The target was a MucR family transcriptional regulator from Rhodobacterales, shown as a sequence that may be only one domain of it.

Target sequence: MSGTGAGDGSGRGLRPRPAVPVETSVTPDYIICLETGRKLVLLRRHLRERLNLTPEEYRRKWGLPPEYPMAAPNYARKRAQIYP

Starting nanobody, numbered sequentially along the chain: EVQLVESGGGTVQPGGSLRLSCEVSGTISEILLMGWDRQAPGKQRELVATISDIDITHYADSVKGRFAISRDKDKNTVYLEMNNLKPEDTAVYYCDVYYWLDDGDYATISWGQGTQVTVSS

Backbone model:
Amino acid sequence: MSGTGAGDGSGRGLRPRPAVPVETSVTPDYIICLETGRKLVLLRRHLRERLNLTPEEYRRKWGLPPEYPMAAPNYARKRAQIYP
Amino acid sequence: EVQLVESGGGTVQPGGSLRLSCEVSGTISEILLMGWDRQAPGKQRELVATISDIDITHYADSVKGRFAISRDKDKNTVYLEMNNLKPEDTAVYYCDVYYWLDDGDYATISWGQGTQVTVSS
């Protein structure tokens, strides 16, 4: 057990750690919530229903770009084809 | 845990018909979308048809007028009726289901193992 390592003088011991690396959190078929580790197709709803966060609050918390998706890309495309 | 089982594939002559089924089993709270994709050898997987939880449908241009997607809400089953089949319809057909899990907290996707459709000349 290496402890936290965060106490070594980097000053980063209190920053939140995501459930998975940000760069691996989005696939075409699902998004992994950085807060909960859940594989989801509807991230926006999960944030509101379980975490009481807006997409903007979530993106800010994790340093995400404004284009970070709130629904899995393939789901969003199929949904748009059904409901133009 | 959720499982999807496709059936109804087979070999048919051009102009023939087949009906595919995909039965979804396991703990599911609610369906969001269901659909069919297909993949021919050496080609990318492509969308065939999608149906929503209120029976609104979308079809790829290549199958419009020939294929019909439908579902049985009581059995969590989705169907694909394929009419006037052509050799270019030869592929492995996969069903996919977007759904809420039984505890209602999140939506996810599952895929079937695929069923072969062969339209022989």

All structures and effects below were computed, each effect by comparing how a structure prediction model judged the interfaces; nothing was measured, and whether any design really binds is unknown.

## Mutant 1: positions 100 and 108

The replacements were p.Trp100Tyr + p.Thr108Leu, both in CDR3. In the starting design, binder Trp100 packed on target Leu42 and Arg45, while Thr108 only grazed Lys39 and Val41.

The pair was predicted to improve binding, so Tyr100 and Leu108 entered the parent. Both new side chains kept the contacts of the old ones, and nearby binder Asp105 now also packed on target Glu49. These small shifts do not explain the gain, and the two replacements were not separated.

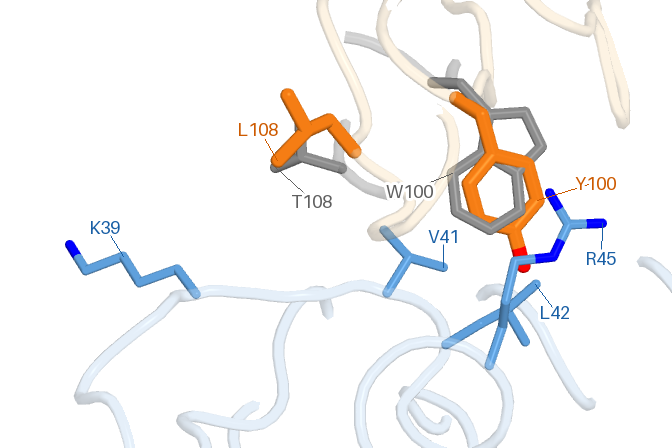
p.Trp100Tyr + p.Thr108Leu beside target Lys39, Val41, Leu42 and Arg45, with the old side chains in gray, the new ones in orange and the target's residues in blue. Throughout, dashed lines are the polar contacts of just the one model drawn; the discussion ignores those that don't recur across predictions.

## Mutant 2: position 96

The single replacement was p.Asp96Lys, at the start of CDR3. Binder Asp96 formed a salt bridge with Lys78 on a target helix.

Binding was predicted to be strongly impaired, and the parent kept Asp96. The model could not settle on a placement for this mutant, so no new contacts could be read. The likely reason is charge: lysine would set a second positive group near Lys78 where an attracting negative one had been.

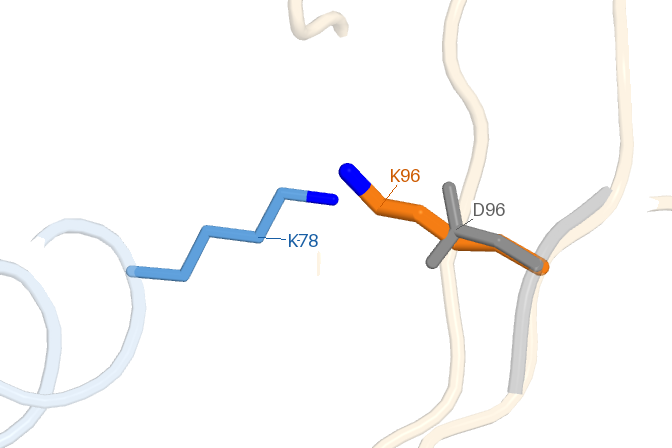
p.Asp96Lys laid onto the earlier design's pose, beside target Lys78.

## Mutant 3: positions 50 and 52

Two CDR2 residues changed together: p.Thr50Glu + p.Ser52Tyr. Binder Thr50 packed on target Ile82, and Ser52 both packed on and hydrogen-bonded to target Tyr83, near the end of the chain.

This mutant was predicted to impair binding severely, and the parent was unchanged. Again no reliable placement emerged. A charged glutamate in place of threonine beside oily Ile82, or a bulky tyrosine in place of small serine, could each have been at fault; the test does not say which.

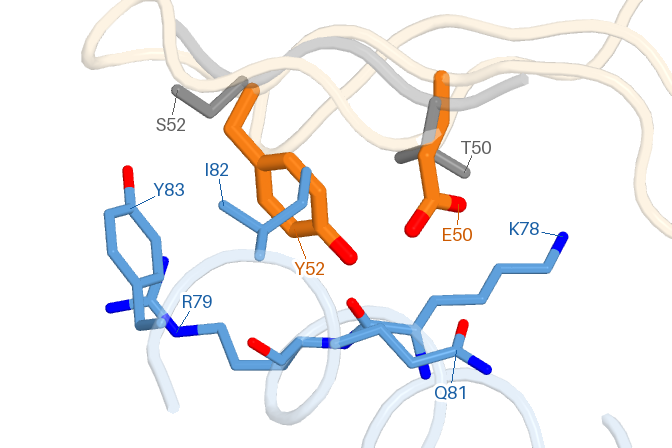
p.Thr50Glu + p.Ser52Tyr laid onto the earlier design's pose, near target Lys78, Arg79, Gln81, Ile82 and Tyr83.

## Mutant 4: positions 98 and 100

The CDR3 replacements were p.Tyr98Phe + p.Tyr100Val. Binder Tyr98 packed on target Val41, Tyr75 and Lys78 and hydrogen-bonded to Lys78. Tyr100 packed on Leu42 and Arg45.

Together they were predicted to impair binding by a wide margin, and neither was kept. Phe98 held the packing but lost the hydrogen bond, as expected without a hydroxyl. Val100 reached only Arg45, probably because it is smaller. Extra packing by binder Leu32, Leu33 and Asp105 did not make up for this.

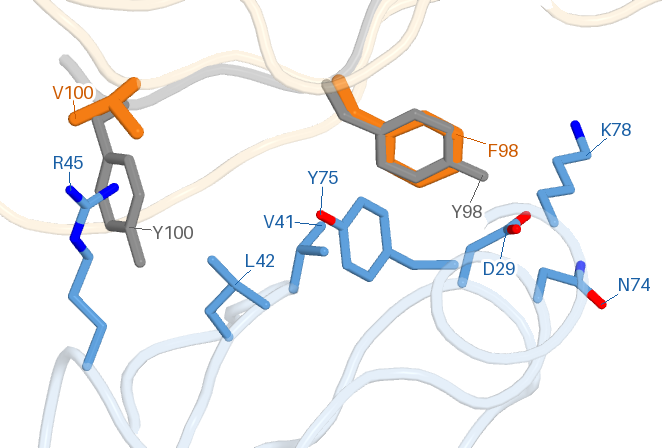
p.Tyr98Phe + p.Tyr100Val among target Asp29, Val41, Leu42, Arg45, Asn74, Tyr75 and Lys78.

## Mutant 5: position 104

Here p.Gly104Ser was tried alone in CDR3. The backbone of binder Gly104 hydrogen-bonded to target Arg45.

The replacement was predicted to improve binding, and Ser104 joined the parent. Yet the hydrogen bond disappeared, leaving serine with only a marginal approach to Arg45. The listed contacts therefore do not explain the result.

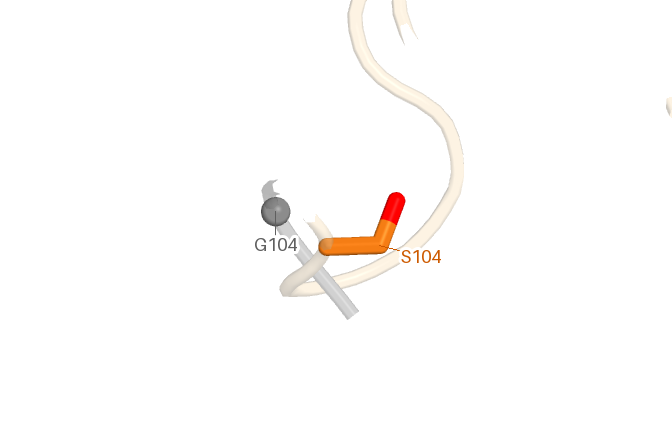
p.Gly104Ser in CDR3, with no target residue close enough to be drawn.

## Mutant 6: positions 56, 58, 104 and 108

Four replacements were combined: p.Ile56Lys + p.His58Tyr in CDR2, and p.Ser104Gly + p.Leu108Thr in CDR3, the last two restoring earlier residues. Binder Ile56 packed on target Ile82 and Tyr83, and His58 on Gln81 and Ile82. Ser104 and Leu108 made only marginal contacts.

The set was predicted to impair binding, and the parent stood. Lys56 kept its packing, Tyr58 lost Ile82, and Gly104 regained its backbone hydrogen bond to Arg45. Elsewhere, binder Glu30 lost a salt bridge with Arg45 and Asp105 lost a hydrogen bond to His46. Those lost polar contacts may have mattered, but no single replacement can be blamed.

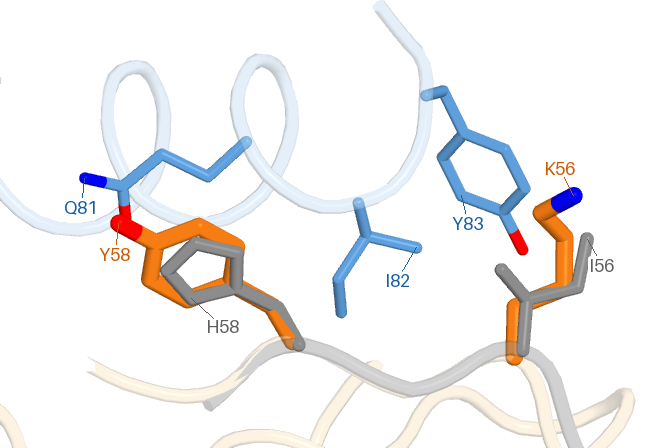
p.Ile56Lys + p.His58Tyr beside target Gln81, Ile82 and Tyr83.

## Mutant 7: positions 33 and 108

The replacements were p.Leu33Arg in CDR1 + p.Leu108Val in CDR3. Binder Leu33 packed on target Tyr75 and Lys78; Leu108 sat at the margin near Lys39 and Val41.

Predicted binding was strongly impaired, and both leucines stayed. The model found no dependable placement. Arginine would bring positive charge towards Lys78 and give up an oily side chain, a plausible cause, although Val108 was not tested separately.

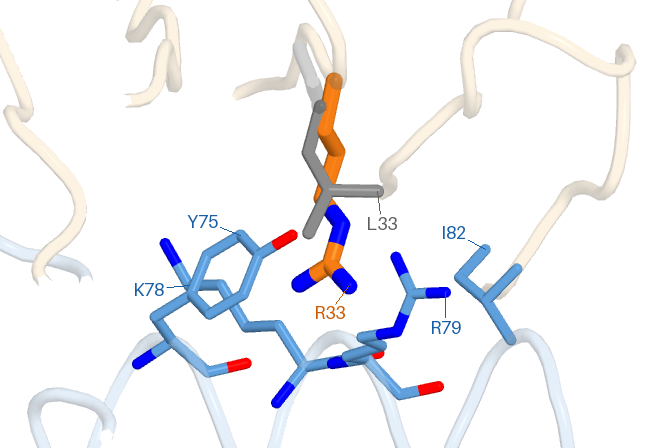
p.Leu33Arg laid onto the earlier design's pose, near target Tyr75, Lys78, Arg79 and Ile82.

## Mutant 8: positions 55 and 107

This mutant joined p.Asp55Gly in CDR2 with p.Ala107Val in CDR3. Binder Asp55 had no steady target contact. Ala107 packed on target Leu42 and shared a backbone-to-backbone hydrogen bond with Val41.

It was predicted to impair binding greatly, and the parent was retained. Val107 kept the hydrogen bond and even added packing on Val41. However, Glu30 lost its salt bridge with Arg45, Leu32 its packing on Tyr75, and His58 its packing on Ile82. The bulkier valine may have shifted the binder slightly, though Gly55 could also have contributed.

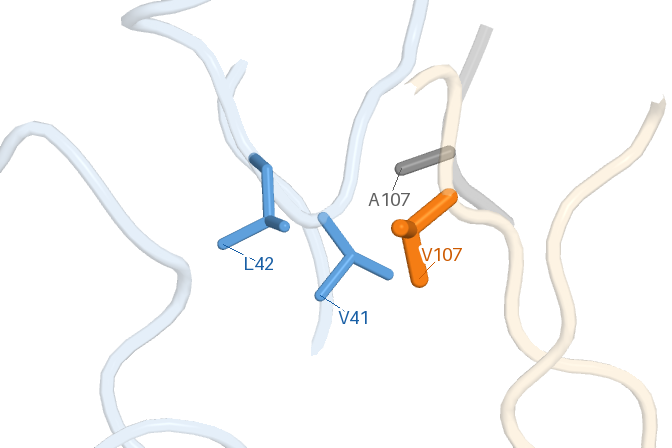
p.Ala107Val beside target Val41 and Leu42.

## Mutant 9: positions 53, 57, 96 and 98

The four replacements were p.Asp53Ser + p.Thr57Gln in CDR2 and p.Asp96Arg + p.Tyr98Ile in CDR3. Binder Asp53 and Thr57 lay at the margin, near target Tyr83 and Ile82. Asp96 held its salt bridge with Lys78, and Tyr98 combined packing with a hydrogen bond to that same lysine.

The combination was predicted to impair binding severely, and none of it was carried forward. No trustworthy placement was obtained. Reversing the charge opposite Lys78 probably hurt, as the lysine replacement at position 96 had suggested, but the other three changes cloud the reading.

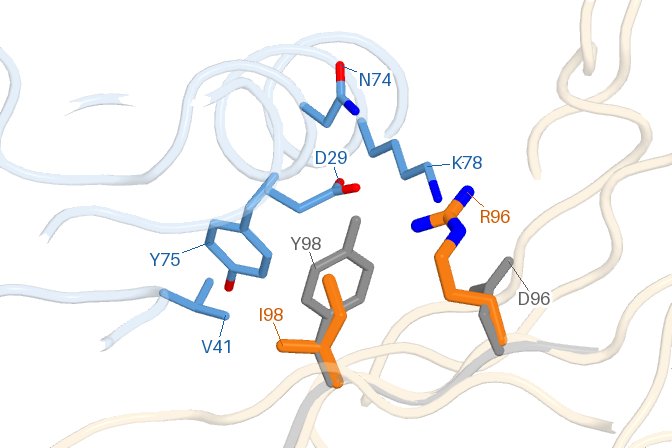
p.Asp96Arg + p.Tyr98Ile laid onto the earlier design's pose, near target Asp29, Val41, Asn74, Tyr75 and Lys78.

## Mutant 10: position 106

Only p.Tyr106Thr was made, in CDR3. Binder Tyr106 packed on target Arg38 and Leu40, on the strand the loop lies against.

Predicted binding was essentially unchanged, and the parent kept Tyr106. Thr106 packed on Leu40 and hydrogen-bonded to Arg38, while Asp105 lost its hydrogen bond to His46. A polar contact may have offset the smaller packing surface.

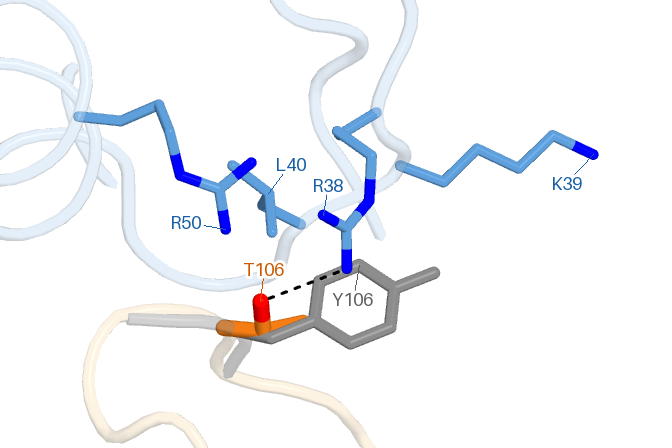
p.Tyr106Thr beside target Arg38, Lys39, Leu40 and Arg50.

## Mutant 11: positions 30 and 109

The pair was p.Glu30Ser in CDR1 + p.Ile109Val in CDR3. Binder Glu30 formed a salt bridge with target Arg45, and Ile109 packed on Val41.

Binding was predicted to be impaired, so both old residues remained. Ser30 had no steady target contact, whereas Val109 still packed on Val41. Tyr100 gained a hydrogen bond to Arg45, but Asp105 stopped packing there. Loss of the negative charge facing Arg45 is the likelier cause, though not an isolated one.

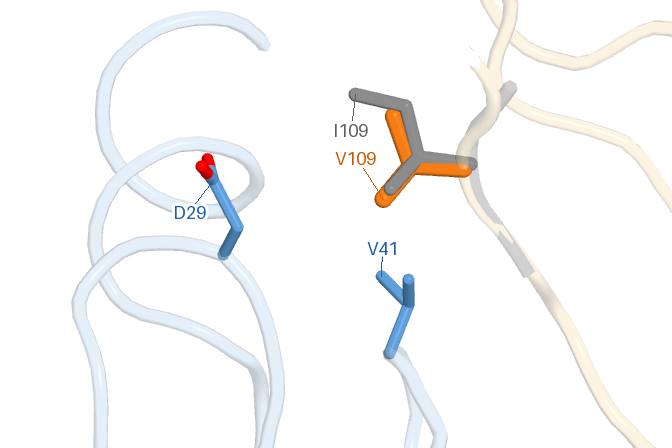
p.Ile109Val beside target Asp29 and Val41.

## Mutant 12: positions 52, 56, 104 and 106

The replacements were p.Ser52Ala + p.Ile56Arg in CDR2 and p.Ser104Gly + p.Tyr106Thr in CDR3. In the parent, Ser52 packed on and hydrogen-bonded to target Tyr83, Ile56 packed on Ile82 and Tyr83, Ser104 barely reached Arg45, and Tyr106 packed on Arg38 and Leu40.

The group was predicted to improve binding, and all four replacements entered the parent. Ala52 kept only the packing, and Arg56 matched isoleucine's contacts. Gly104 regained its backbone hydrogen bond to Arg45, and Thr106 hydrogen-bonded to Arg38. Binder Asp103 gained a salt bridge with Arg50, while Asp105 let go of His46 and packed on Arg50. The added polar pairing may have helped, but the credit cannot be divided.

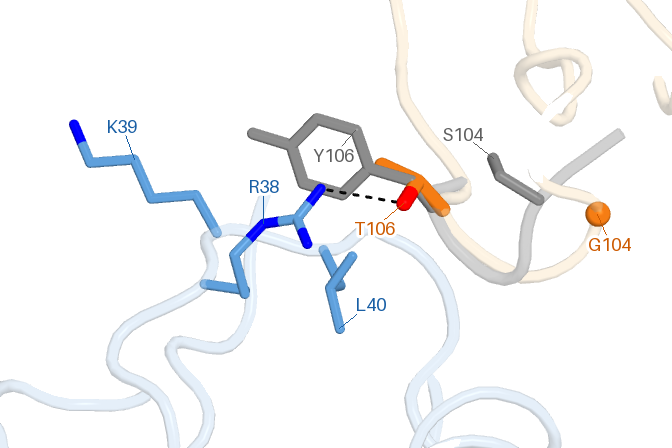
p.Ser104Gly + p.Tyr106Thr near target Arg38, Lys39 and Leu40.

## Mutant 13: position 56

The single CDR2 replacement was p.Arg56Val. Binder Arg56 packed on target Ile82 and Tyr83.

It was predicted to leave binding about the same, and Arg56 was kept. Val56 packed on the same two residues, and Leu33 added packing on Ile82. Packing thus seemed to matter more here than a positive charge.

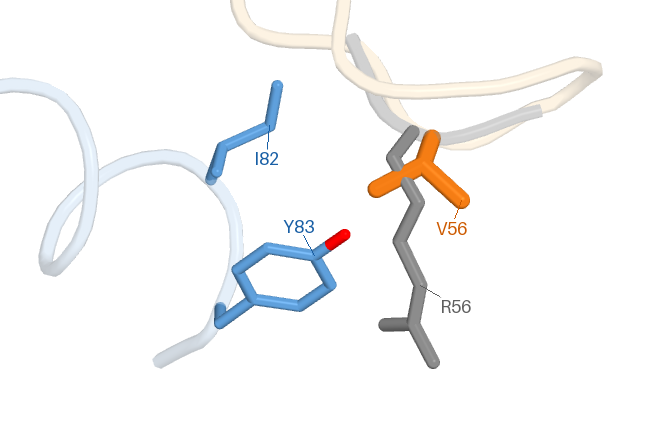
p.Arg56Val beside target Ile82 and Tyr83.

## Mutant 14: positions 58, 100, 105 and 106

This mutant carried p.His58Ala in CDR2 + p.Tyr100Glu + p.Asp105Asn + p.Thr106Tyr in CDR3. Binder His58 packed on target Gln81, and Tyr100 on Leu42 and Arg45. Asp105 packed on Arg45, Glu49 and Arg50 and formed a salt bridge with Arg50. Thr106 packed on Leu40 and hydrogen-bonded to Arg38.

Together they were predicted to impair binding greatly, and the parent was unchanged. Glu100 gained a salt bridge with Arg45 but lost Leu42. Asn105 fell back to marginal contacts, and Asp103 also lost its salt bridge with Arg50. Removing the charge at 105 is one likely contributor among four changes.

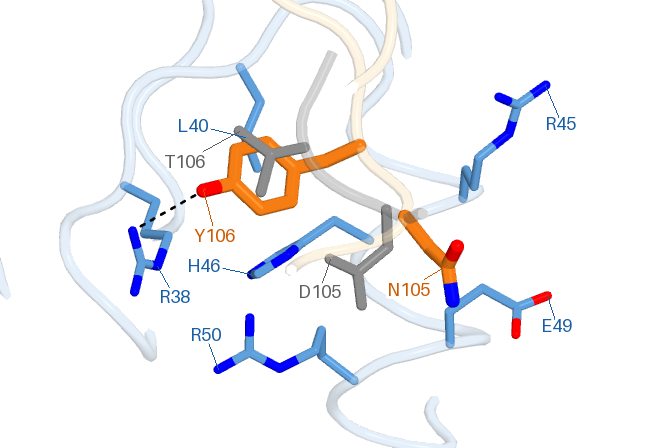
p.Asp105Asn + p.Thr106Tyr near target Arg38, Leu40, Arg45, His46, Glu49 and Arg50.

## Mutant 15: positions 56 and 98

The replacements were p.Arg56Leu in CDR2 + p.Tyr98Met in CDR3. Binder Arg56 packed on target Ile82 and Tyr83; Tyr98 packed on Val41, Tyr75 and Lys78 and hydrogen-bonded to Lys78.

Predicted binding was strongly impaired, and neither was adopted. Leu56 preserved its contacts, but Met98 kept only Tyr75. Methionine lacks tyrosine's ring and hydroxyl, which probably explains much of the loss.

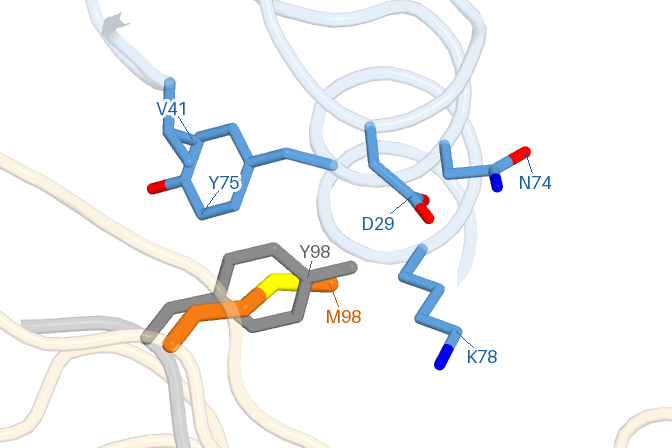
p.Tyr98Met among target Asp29, Val41, Asn74, Tyr75 and Lys78.

## Mutant 16: position 33

CDR1 received one replacement, p.Leu33Tyr. Binder Leu33 packed on target Tyr75 and Lys78.

This was predicted to impair binding, and leucine stayed. Tyr33 touched more of the target, adding Arg79, Ile82 and Tyr83. Meanwhile, Ala52 lost its packing on Tyr83 and Tyr98 its hydrogen bond to Lys78. The larger side chain may have displaced its neighbors, so wider contact brought no predicted benefit.

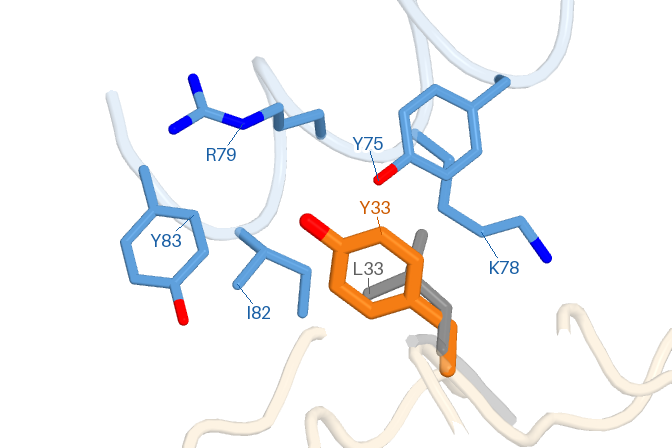
p.Leu33Tyr beside target Tyr75, Lys78, Arg79, Ile82 and Tyr83.

## Mutant 17: positions 51, 98, 100 and 109

The set was p.Ile51Met in CDR2 + p.Tyr98Phe + p.Tyr100Phe + p.Ile109His in CDR3. Binder Ile51 barely met target Ile82. Tyr98 and Tyr100 made their usual contacts, and Ile109 packed on Tyr30 and Val41 with a backbone hydrogen bond to Tyr30.

The set was predicted to impair binding severely, and the parent remained. Phe98 again lost the hydrogen bond to Lys78, while Phe100 kept its packing. His109 exchanged its old contacts for packing and a hydrogen bond at Asp29. Losing oily contact at 109 and the polar one at 98 may both have counted.

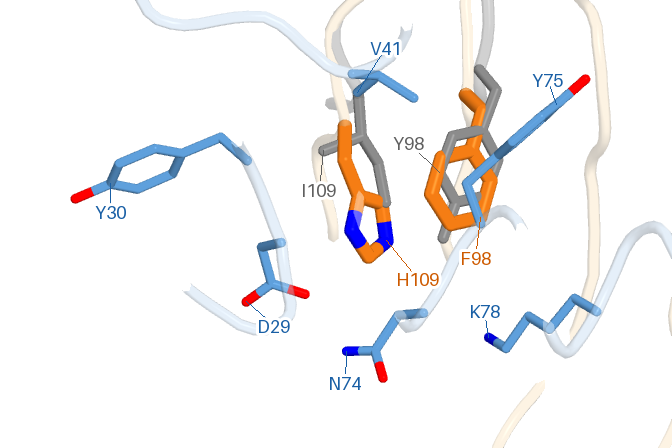
p.Tyr98Phe + p.Ile109His near target Asp29, Tyr30, Val41, Asn74, Tyr75 and Lys78.

## Mutant 18: positions 56, 58, 99 and 106

The replacements were p.Arg56Val + p.His58Tyr in CDR2 and p.Tyr99Val + p.Thr106Tyr in CDR3. Binder Arg56 packed on target Ile82 and Tyr83, His58 on Gln81, and Thr106 on Leu40 with a hydrogen bond to Arg38. Tyr99 had no steady target contact.

The result was a large predicted impairment, and nothing was carried forward. Val56 kept its packing and Tyr58 added Ile82, but Tyr106 lost the hydrogen bond to Arg38. Asp103 and Gly104 also lost their polar contacts with Arg50 and Arg45. Those losses fit the decline without showing which replacement caused it.

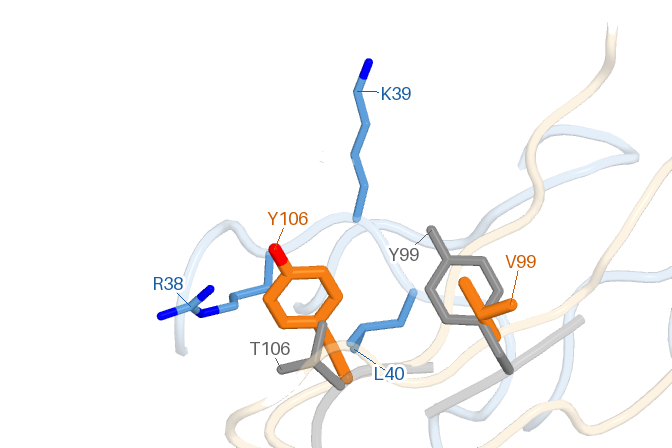
p.Tyr99Val + p.Thr106Tyr near target Arg38, Lys39 and Leu40.

## The final design

Mutant 12 was the overall best, with predicted binding far better than the start. It differed by p.Ser52Ala + p.Ile56Arg + p.Trp100Tyr + p.Tyr106Thr + p.Thr108Leu; position 104 was glycine again.

Final nanobody sequence: EVQLVESGGGTVQPGGSLRLSCEVSGTISEILLMGWDRQAPGKQRELVATIADIDRTHYADSVKGRFAISRDKDKNTVYLEMNNLKPEDTAVYYCDVYYYLDDGDTALISWGQGTQVTVSS

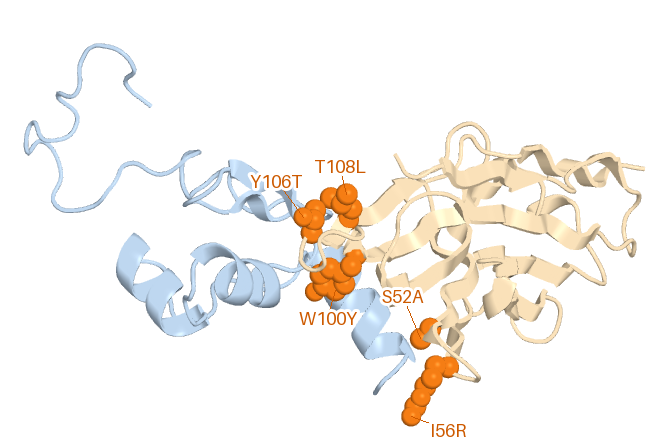
The whole final complex, with the target in pale blue, the binder in pale orange and the side chains that differ from the start as orange spheres.

## What this target wants from a binder

The predictions favored negative binder side chains facing the target's positive ones. Asp96 opposite Lys78 had the clearest support: lysine alone was very damaging there, and arginine failed within a group. Glu30 opposite Arg45 and Asp105 opposite Arg50 also looked valuable, though their replacements were never tested alone.

Tyrosine suited position 98, where it joined packing with a hydrogen bond to Lys78. Phenylalanine, isoleucine and methionine all appeared in strongly impaired mutants, always with other changes. Leucine suited position 33; tyrosine alone was worse, and arginine fared badly in a pair. Tyr100 belonged to an improving pair, but its separate worth is unproven.

Small Ala107 and oily Ile109 are sensible to keep beside Val41, with the caution that their replacements came in company. Position 56 needed packing on Ile82 and Tyr83 more than one particular side chain, since arginine and valine were nearly equal. Threonine and tyrosine were likewise close at 106 when compared alone. At 104, serine and glycine each appeared in an improvement, so the preference may depend on the surrounding residues.

The predictions advise against positive charge near Lys78, and against trading a well-fitted side chain for a larger one just to touch more of the target.